Refining a minibinder against an expansin-like protein

The starting design was a helical minibinder of 74 residues, modelled against the loops of an expansin-like EG45 domain-containing protein from the FCB group. Every structure and binding effect described here was computed rather than measured.

Target sequence: MKPNYKIRIIFILLICSFFVCNNQHSIELPNTISCTDPVEIHSGVATYYDFADGSGNCCFPPTPDDLMVGAMNHTDYDNSYACGSCVEIDGPEGKIQIRIVDQCPECKDGHIDLSPLAFSKIAPLEHGVVPISWKRIPCKVNGPIVYHFKAGCNPWWIAIQVRNHRNPVLKLEFGNRLGIFSEIPRTTYNYFIKGDGLGSGPFVFRVTDLFGHQLTDTISFPPNDTGEVSGKGQFPLCGEEN

Starting design: SPEEELNQLSEEELSGFVNQLAKQGDPDPLRNFLKRLVSRGRVPDSVFSLASNPELFREVFDELPEEIEEILSR

Predicted starting complex, target first:
């Protein structure tokens, strides 16, 4: 046996033994929350912006039949992690539920910039700025999650957006032939981009939501390498896991 | 693999693909593909026909490293 090979084996075994002991002390993954955790309540203000049509920095298509949408302040937008998530807003004249589709970069922590339609359900438009509290809620969705292939996808560059998700999307991973998953980096405009590509497919994608629920799909390029491809399932509600 | 698939492309196929990406108008996939070709010494001469879309060419070229410019000026 070559000396380097023996040294490598011994080094690996010693590291594994050491990490097992230490890892039992701090194995909790960052960025996920438990379904039993209290829901965080945010405080701030609501405003409204003209021409809210469901599009925005999250790069969703317009939704002319659903204008219950808003732009999240910079902090809570969280580099697109808020995109496609839903919130319940408690305002002066009632509660509403909206979907986050955009960012308001100049808005302060806790501020949500609403469509005029959404704002009008919690206050008269002439009030301009009103106090709110809000919390993240599951979205009311029908059908499975959807993968959108950005125009320009090819075997050497791929950009994927996850749509129609009940819970906020935490990460997207790609599985190799050995079943090893690797994270695909997320942009601030809500696409996961693999700059060196993933080849021609099919792709094994694993999507993880805020609560650690996972969905795995085998997906191929759609016709013309751009457009939507439906997954097979949807994230469960907390308390309805299998 | 992506690398094996790239290696199987002819120079004519590389040129056609560069032109296809240019027609889509998004500088990011085009810039990324050109960087990949530069690093492998496989930039087709037709890449200079991108000057027919000078705004896209400028966006792609302005973010390319000096080594890409050096290779393309051969």
């Amino acid at each position: 046996m070559k000396p380097n090979y023996k040294i490598r084996i011994i080094f690996i075994l010693l590291i594994c033994s050491f990490f097992v002991c230490n890892n039992q002390h701090s194995i909790e993954l960052p960025n996920t929350i438990s379904c039993t955790d209290p829901v965080e309540i945010h405080s701030g203000v609501a405003t409204y912006y003209d021409f809210a049509d469901g599009s925005g920095n999250c790069c969703f298509p317009p939704t002319p039949d659903d204008l219950m949408v808003g732009a999240m302040n910079h902090t809570d937008y969280d580099n697109s992690y808020a995109c496609g998530s839903c919130v319940e807003i408690d305002g002066p004249e009632g509660k509403i539920q909206i979907r986050i589709v955009d960012q308001c970069p100049e808005c302060k922590d806790g501020h949500i910039d609403l469509s005029p339609l959404a704002f009008s359900k919690i206050a008269p438009l002439e009030h301009g700025v009103v106090p709110i509290s809000w919390k993240r809620i599951p979205c009311k969705v029908n059908g499975p999650i959807v993968y959108h292939f950005k125009a320009g996808c090819n075997p050497w560059w791929i950009a994927i957006q996850v749509r129609n998700h009940r819970n906020p999307v935490l990460k997207l991973e790609f599985g190799n032939r050995l079943g090893i998953f690797s994270e695909i980096p997320r942009t601030t405009y809500n696409y996961f981009i693999k700059g060196d590509g993933l080849g021609s497919g099919p792709f094994v994608f694993r999507v993880t939501d805020l609560f650690g629920h996972q969905l795995t799909d085998t997906i191929s390029f759609p016709p013309n390498d751009t457009g939507e491809v439906s997954g097979k399932g949807q994230f469960p509600l907390c308390g309805e896991e299998n | 693999s992506p690398e094996e698939e790239l290696n199987q492309l002819s120079e004519e196929e590389l040129s056609g693909f560069v032109n296809q990406l240019a027609k889509q108008g998004d500088p990011d996939p085009l810039r990324n593909f050109l960087k990949r070709l530069v690093s492998r010494g496989r930039v087709p001469d037709s890449v200079f026909s991108l000057a027919s879309n000078p705004e896209l060419f400028r966006e792609v070229f302005d973010e390319l490293p000096e080594e890409i410019e050096e290779i393309l000026s051969r």

The binder sat around the target's Trp156. Binder residues Leu6, Leu9, Phe17, Phe33 and Arg36 lay against this tryptophan, while Pro29 and Asn32 met its neighbor, Trp157. The binder's first helix rested along target Leu198 to Ser200, and its Asp26 formed a salt bridge with target Lys150. All replacements below were made in the binder.

1. P2F and N32V replaced a proline that touched target Leu198 and Gly199 and an asparagine that hydrogen-bonded to the target's Gly195 backbone. The variant's affinity was estimated to be lower than that of the starting design. No reliable pose emerged. Valine cannot make a side-chain hydrogen bond, which may have contributed.

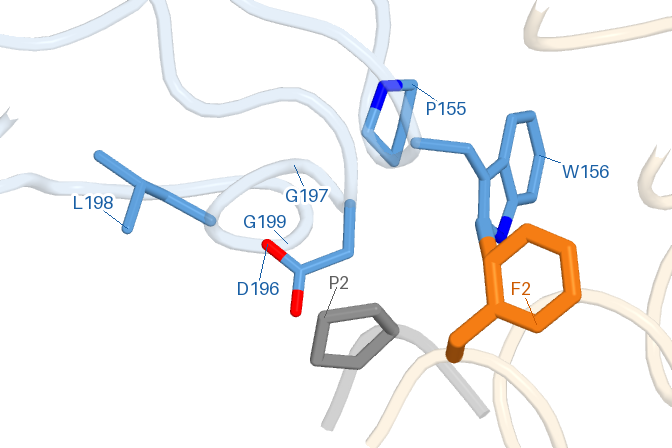
P2F near target Trp156, Leu198 and Gly199, with the old side chain gray, the new one orange and target residues blue. Here and below, any dashes link polar atoms that lie close in one sampled model; the discussion ignores those that don't recur across predictions.

2. E5R and R36G removed a glutamate hydrogen-bonded to target Ser200 and an arginine bonded to the target's Trp156 backbone. The variant was dropped, as it was predicted to bind worse. Its placement was uncertain, but arginine is no substitute for a hydrogen-bond acceptor, and glycine may have loosened helix 3.

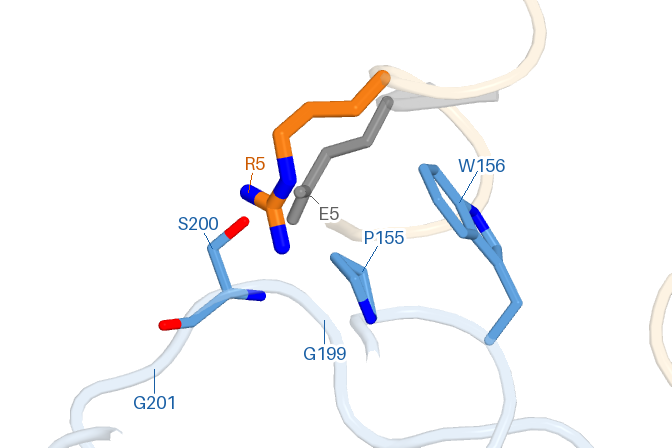
E5R laid onto the earlier pose, near target Gly199 and Ser200.

3. P29Y and F33I changed helix 3, where the proline met target Gly152 and Trp157 and the phenylalanine met Trp156. Against the starting design, computed affinity was lower. The complex could not be modelled confidently. Tyrosine may have been too bulky, or isoleucine a poor stand-in for a flat ring.

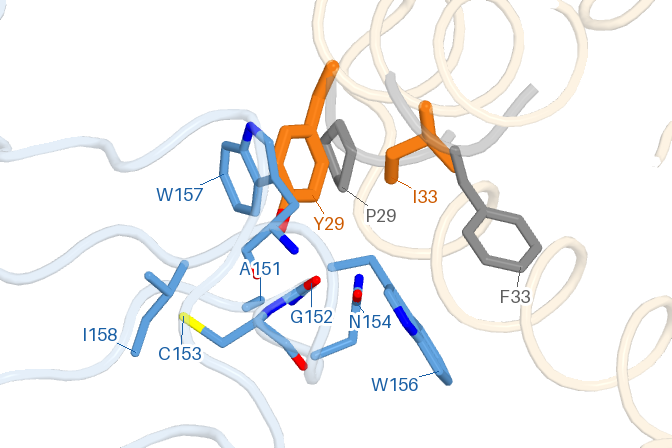
P29Y and F33I laid onto the earlier pose, near target Gly152, Trp156 and Trp157.

4. E5F, D28L, P29L and R36L put hydrophobic side chains at three contact positions and at binder Asp28, which only grazed target Trp157 and Tyr189. With these replacements, binding was predicted to be poorer. No dependable pose was found, perhaps because the hydrogen bonds of binder Glu5 and Arg36 were no longer possible.

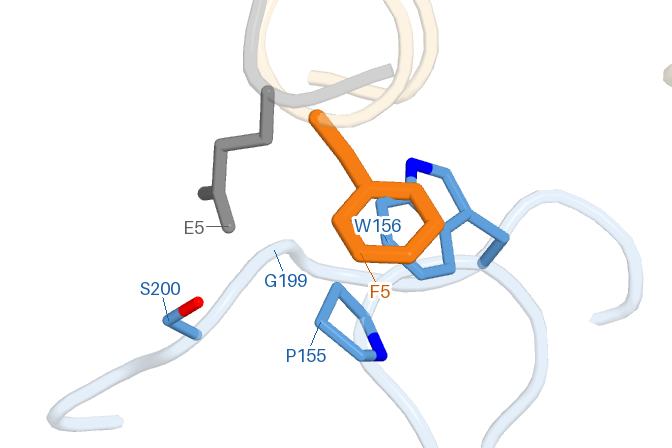
E5F laid onto the earlier pose, near target Trp156 and Ser200.

5. P2N, E5D, L6A and R36M altered residues touching target Trp156 and the stretch from Leu198 to Ser200. The combination was computed to be unfavorable for binding, and its pose was unresolved. The shorter aspartate and alanine may have failed to reach their partners.

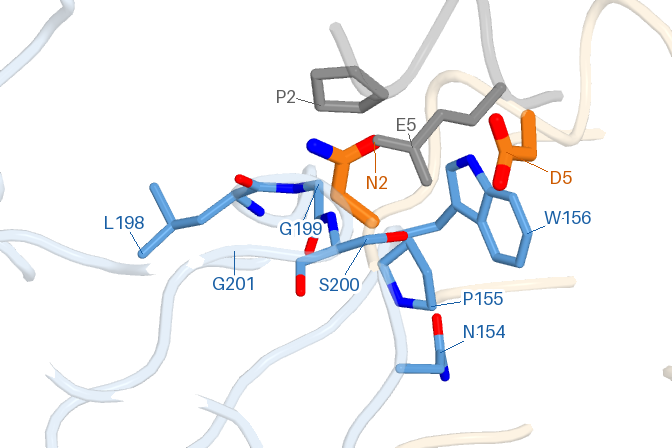
P2N and E5D laid onto the earlier pose, near target Leu198, Gly199 and Ser200.

6. F17W enlarged a helix 2 ring that lay against target Asn154 and Trp156, and S49N changed a helix 4 residue with no steady target contact. Affinity was estimated to be far higher than that of the starting design, and both replacements were carried forward. Binder Trp17 kept the old contacts and added target Pro155. Its broader ring probably covered this loop more fully, although it was never tested without S49N.

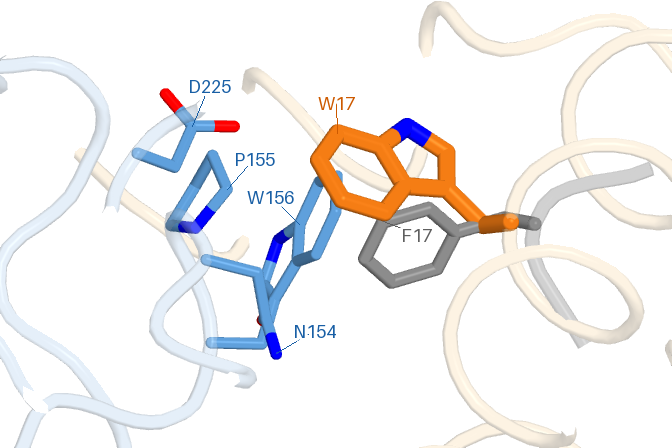
F17W beside target Asn154, Pro155 and Trp156.

7. P2L, W17M, Q20R and Q24V changed the proline by target Leu198, the new tryptophan, a glutamine grazing target Asp225 and another against target Ala151 and Gly152. The prediction was no real gain or loss, so the variant was set aside. The pose shifted: binder Leu2 lay against target Pro155, Trp156 and Gly199, while binder Met17 kept only target Asn154. The binder's Arg20 and Val24 matched the old contacts, but its Glu5 left target Gly199 and Ser200. The leucine may have supplied packing that the methionine gave up.

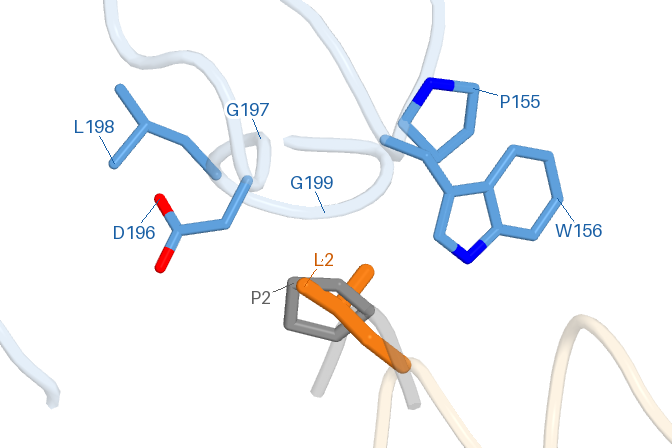
P2L beside target Pro155, Trp156 and Gly199.

8. W17I and N32L replaced the ring spanning target Asn154 to Trp156 and the asparagine against target Trp157. Compared with the best design so far, predicted affinity was far lower. In a shifted pose, the isoleucine reached only Trp156, the leucine scarcely met the target, and binder Gln24 lost its packing. This time, apparently, nothing made up for the missing ring.

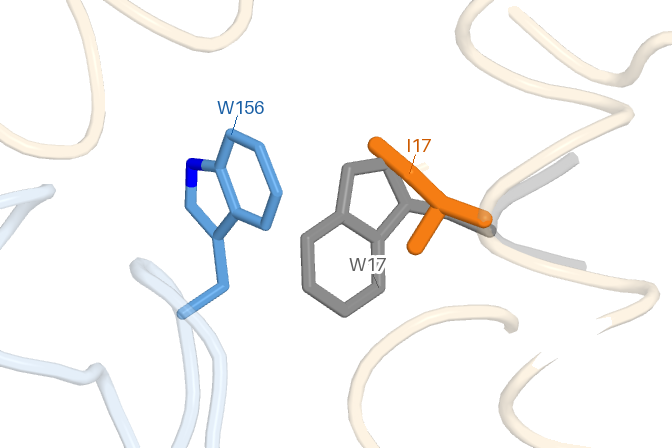
W17I beside target Trp156, with the old binder laid onto the new pose.

9. E5L and D26N removed the acidic groups that engaged target Ser200 and Lys150. With both gone, binding was expected to be far poorer. There was no trustworthy pose, but leucine cannot reproduce glutamate's hydrogen bonds, nor asparagine a salt bridge, so either loss could have mattered.

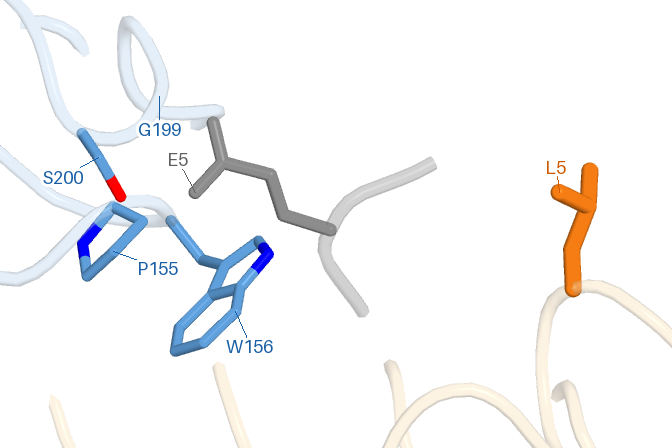
E5L laid onto the earlier pose, near target Gly199 and Ser200.

10. L9K and P29E put charges in place of a loop leucine against target Trp156 and the proline against target Gly152 and Trp157. The pair was predicted to be strongly unfavorable for binding. The binder found no clear placement, possibly reflecting the cost of burying charged groups where nonpolar ones had fitted.

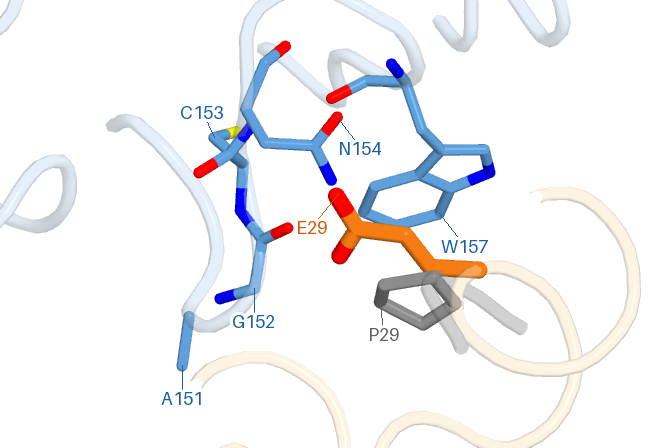
P29E laid onto the earlier pose, near target Gly152 and Trp157.

11. E5F, P29Q, F33M and R36Q changed the partner of target Ser200 and the helix 3 face that met target Trp156 and Trp157. Affinity was estimated to be far below that of the best design so far. With no reliable structure, the loss could not be traced to any one replacement.

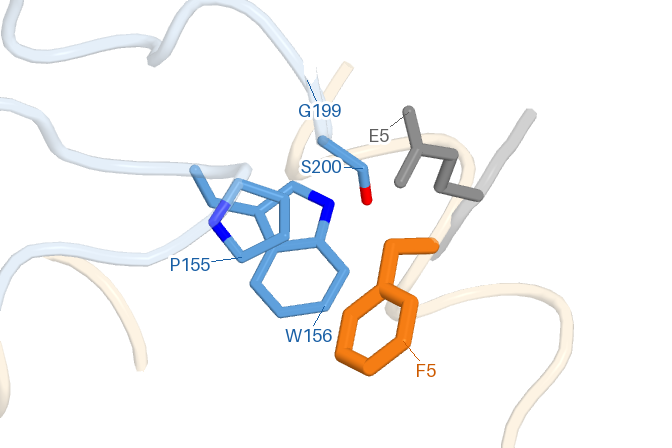
E5F laid onto the earlier pose, near target Trp156, Gly199 and Ser200.

12. L6K and D26L replaced a leucine against target Trp156 and the aspartate paired with target Lys150. The variant was dropped, with much weaker predicted binding and an uncertain pose. Plausibly it paid both for a charge at a nonpolar contact and for losing the salt bridge.

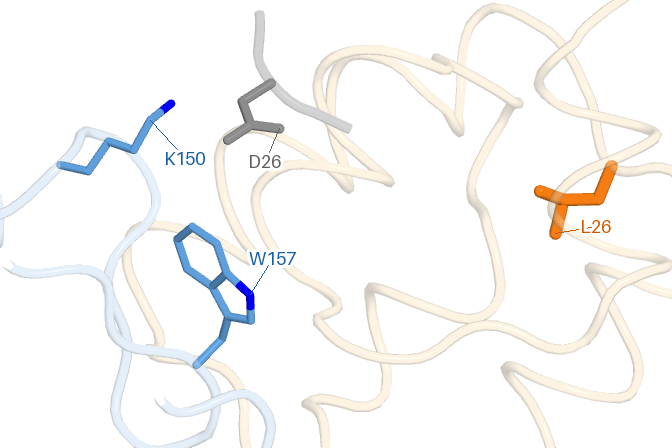
D26L laid onto the earlier pose, near target Lys150 and Trp157.

13. L6K and Q24M changed the same leucine and the glutamine resting on target Ala151 and Gly152. Relative to the best design so far, computed affinity was far lower. Again no pose was convincing. Lysine at binder position 6 was the shared suspect in this variant and the previous one, though it was never tried alone.

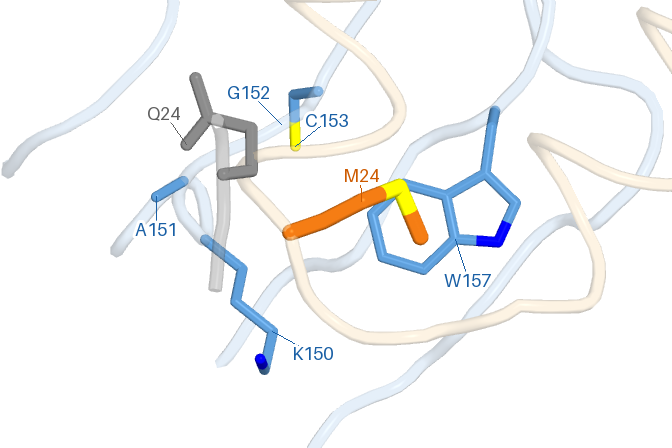
Q24M laid onto the earlier pose, near target Ala151 and Gly152.

14. L6F and R36K exchanged two side chains that both lay against target Trp156. With these replacements, binding was predicted to be better, and both were carried forward. The new residues still touched Trp156, and in a shifted pose binder Asn32 gained a hydrogen bond to its backbone. Aromatic packing may have suited position 6 where lysine had not, though the shorter side chain at position 36 could also have helped.

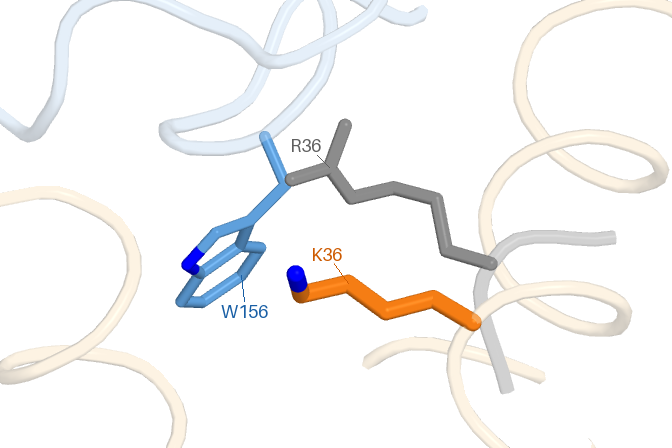
R36K beside target Trp156, with the old binder laid onto the new pose.

15. L21I and V38M changed a helix 2 leucine touching target Gly152 and a valine with no lasting target contact. The pair was computed to be about neutral for binding and was not kept. Binder Ile21 met target Asn154 instead, which suggested an even trade of contacts, and binder Met38 stayed off the interface.

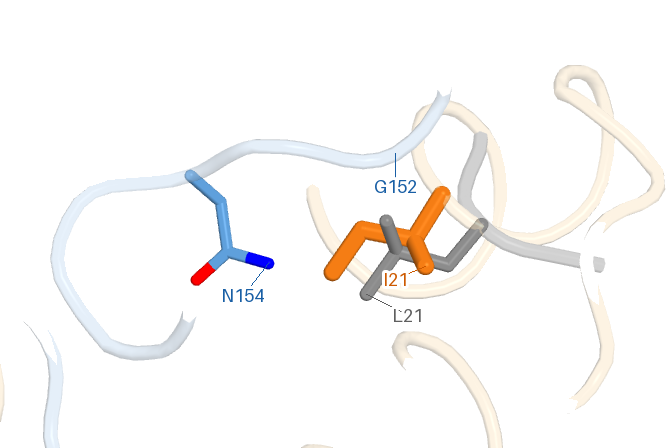
L21I beside target Gly152 and Asn154.

16. Q20R, L21I, P65E and I71V altered the glutamine grazing target Asp225, the leucine on target Gly152 and two helix 5 residues without steady contacts. Affinity was estimated to be higher than that of the best design so far, and all four were carried forward. The pose shifted, and binder Arg20 formed a salt bridge with target Asp225. Binder Ile21 met target Asn154, binder Val71 brushed target Ile12, and the new glutamate made no steady contact. The bridge was a plausible cause, but it was not isolated, and the same arginine had not formed it in variant 7.

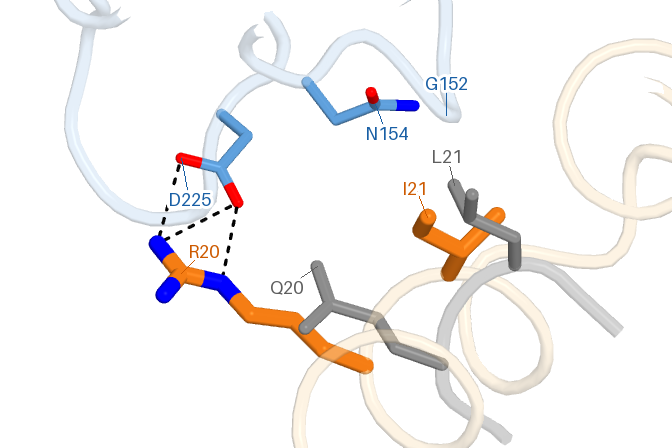
L21I and Q20R beside target Gly152, Asn154 and Asp225.

17. E5I and N32K replaced the glutamate bonded to target Ser200 and the asparagine bonded to the backbone of target Trp156 and Gly195. The variant was dropped, being predicted to bind far worse. The isoleucine lay against target Trp156, Gly199 and Ser200, and the lysine against Trp157, but those hydrogen bonds were gone. Packing alone seemed unable to replace them.

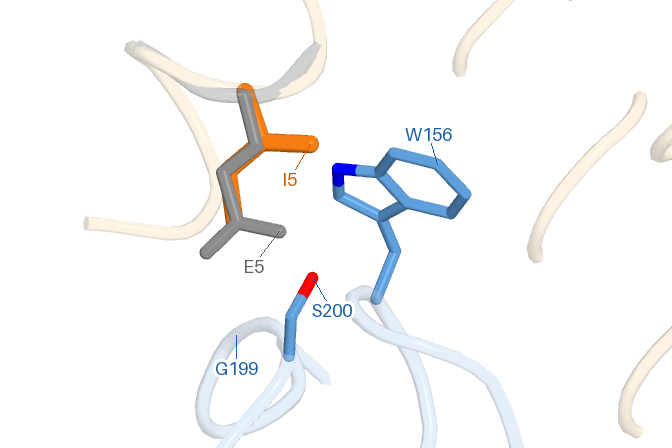
E5I beside target Trp156, Gly199 and Ser200, with the old binder laid onto the new pose.

18. E5K and I68Q changed that glutamate again, along with a helix 5 isoleucine against target Phe11. Versus the best design so far, modelled affinity was far lower. The lysine touched target Trp156 and bonded to Ser200, but no longer to its backbone. The pose shifted, binder Pro2 left target Leu198, and binder Gln68 made no steady contact. Losing either the hydrogen-bond acceptor or the hydrophobic contact could have been responsible.

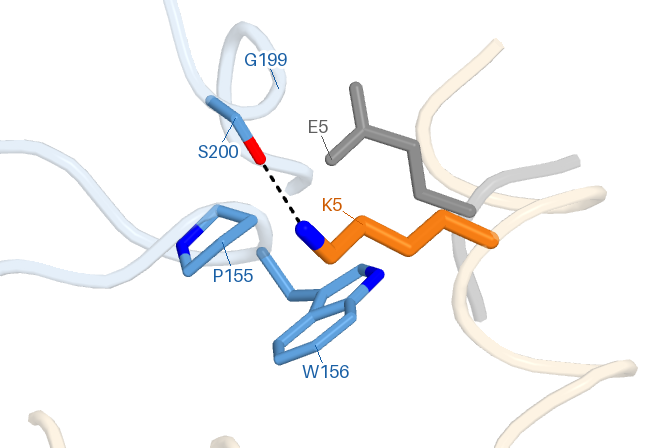
E5K beside target Trp156, Gly199 and Ser200.

The best design overall was variant 16, which carried L6F, F17W, Q20R, L21I, R36K, S49N, P65E and I71V. Its interface was modelled with confidence, and it was predicted to bind far better than the starting design.

Final design: SPEEEFNQLSEEELSGWVNRIAKQGDPDPLRNFLKKLVSRGRVPDSVFNLASNPELFREVFDELEEEIEEVLSR

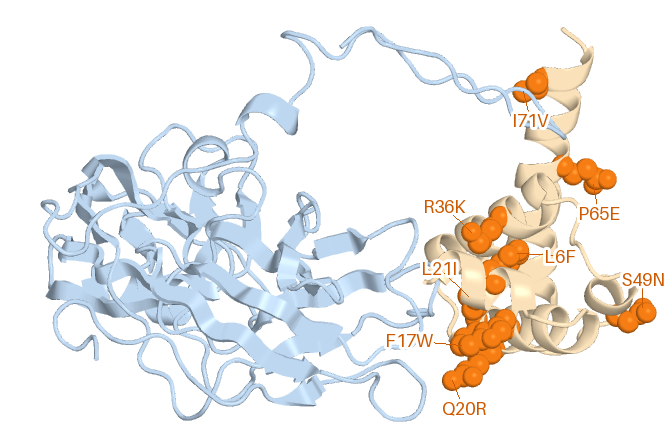
The final complex, with the target pale blue, the binder pale orange and side chains that differ from the start as orange spheres.

Taken together, the predictions favored a binder that surrounded target Trp156 with aromatic and aliphatic groups: Phe6, Leu9, Trp17, Phe33 and the long side chain of Lys36. Tryptophan at position 17 also covered target Asn154 and Pro155, while a compact proline at position 29 fitted against target Gly152 and Trp157. Around this core they favored matched polar partners: binder Glu5 for target Ser200, binder Asn32 for the target backbone, binder Asp26 for target Lys150 and binder Arg20 for target Asp225.

The predictions argued against lysine at binder positions 6 and 9, and against trading hydrogen bonds for hydrophobic bulk. Every variant that replaced binder Glu5, Asp26, Pro29, Asn32 or Phe33 was predicted to bind worse. Because replacements always came in groups, these were patterns rather than proof for any one position, but they favored keeping those residues while broadening the packing around the target's tryptophan loop.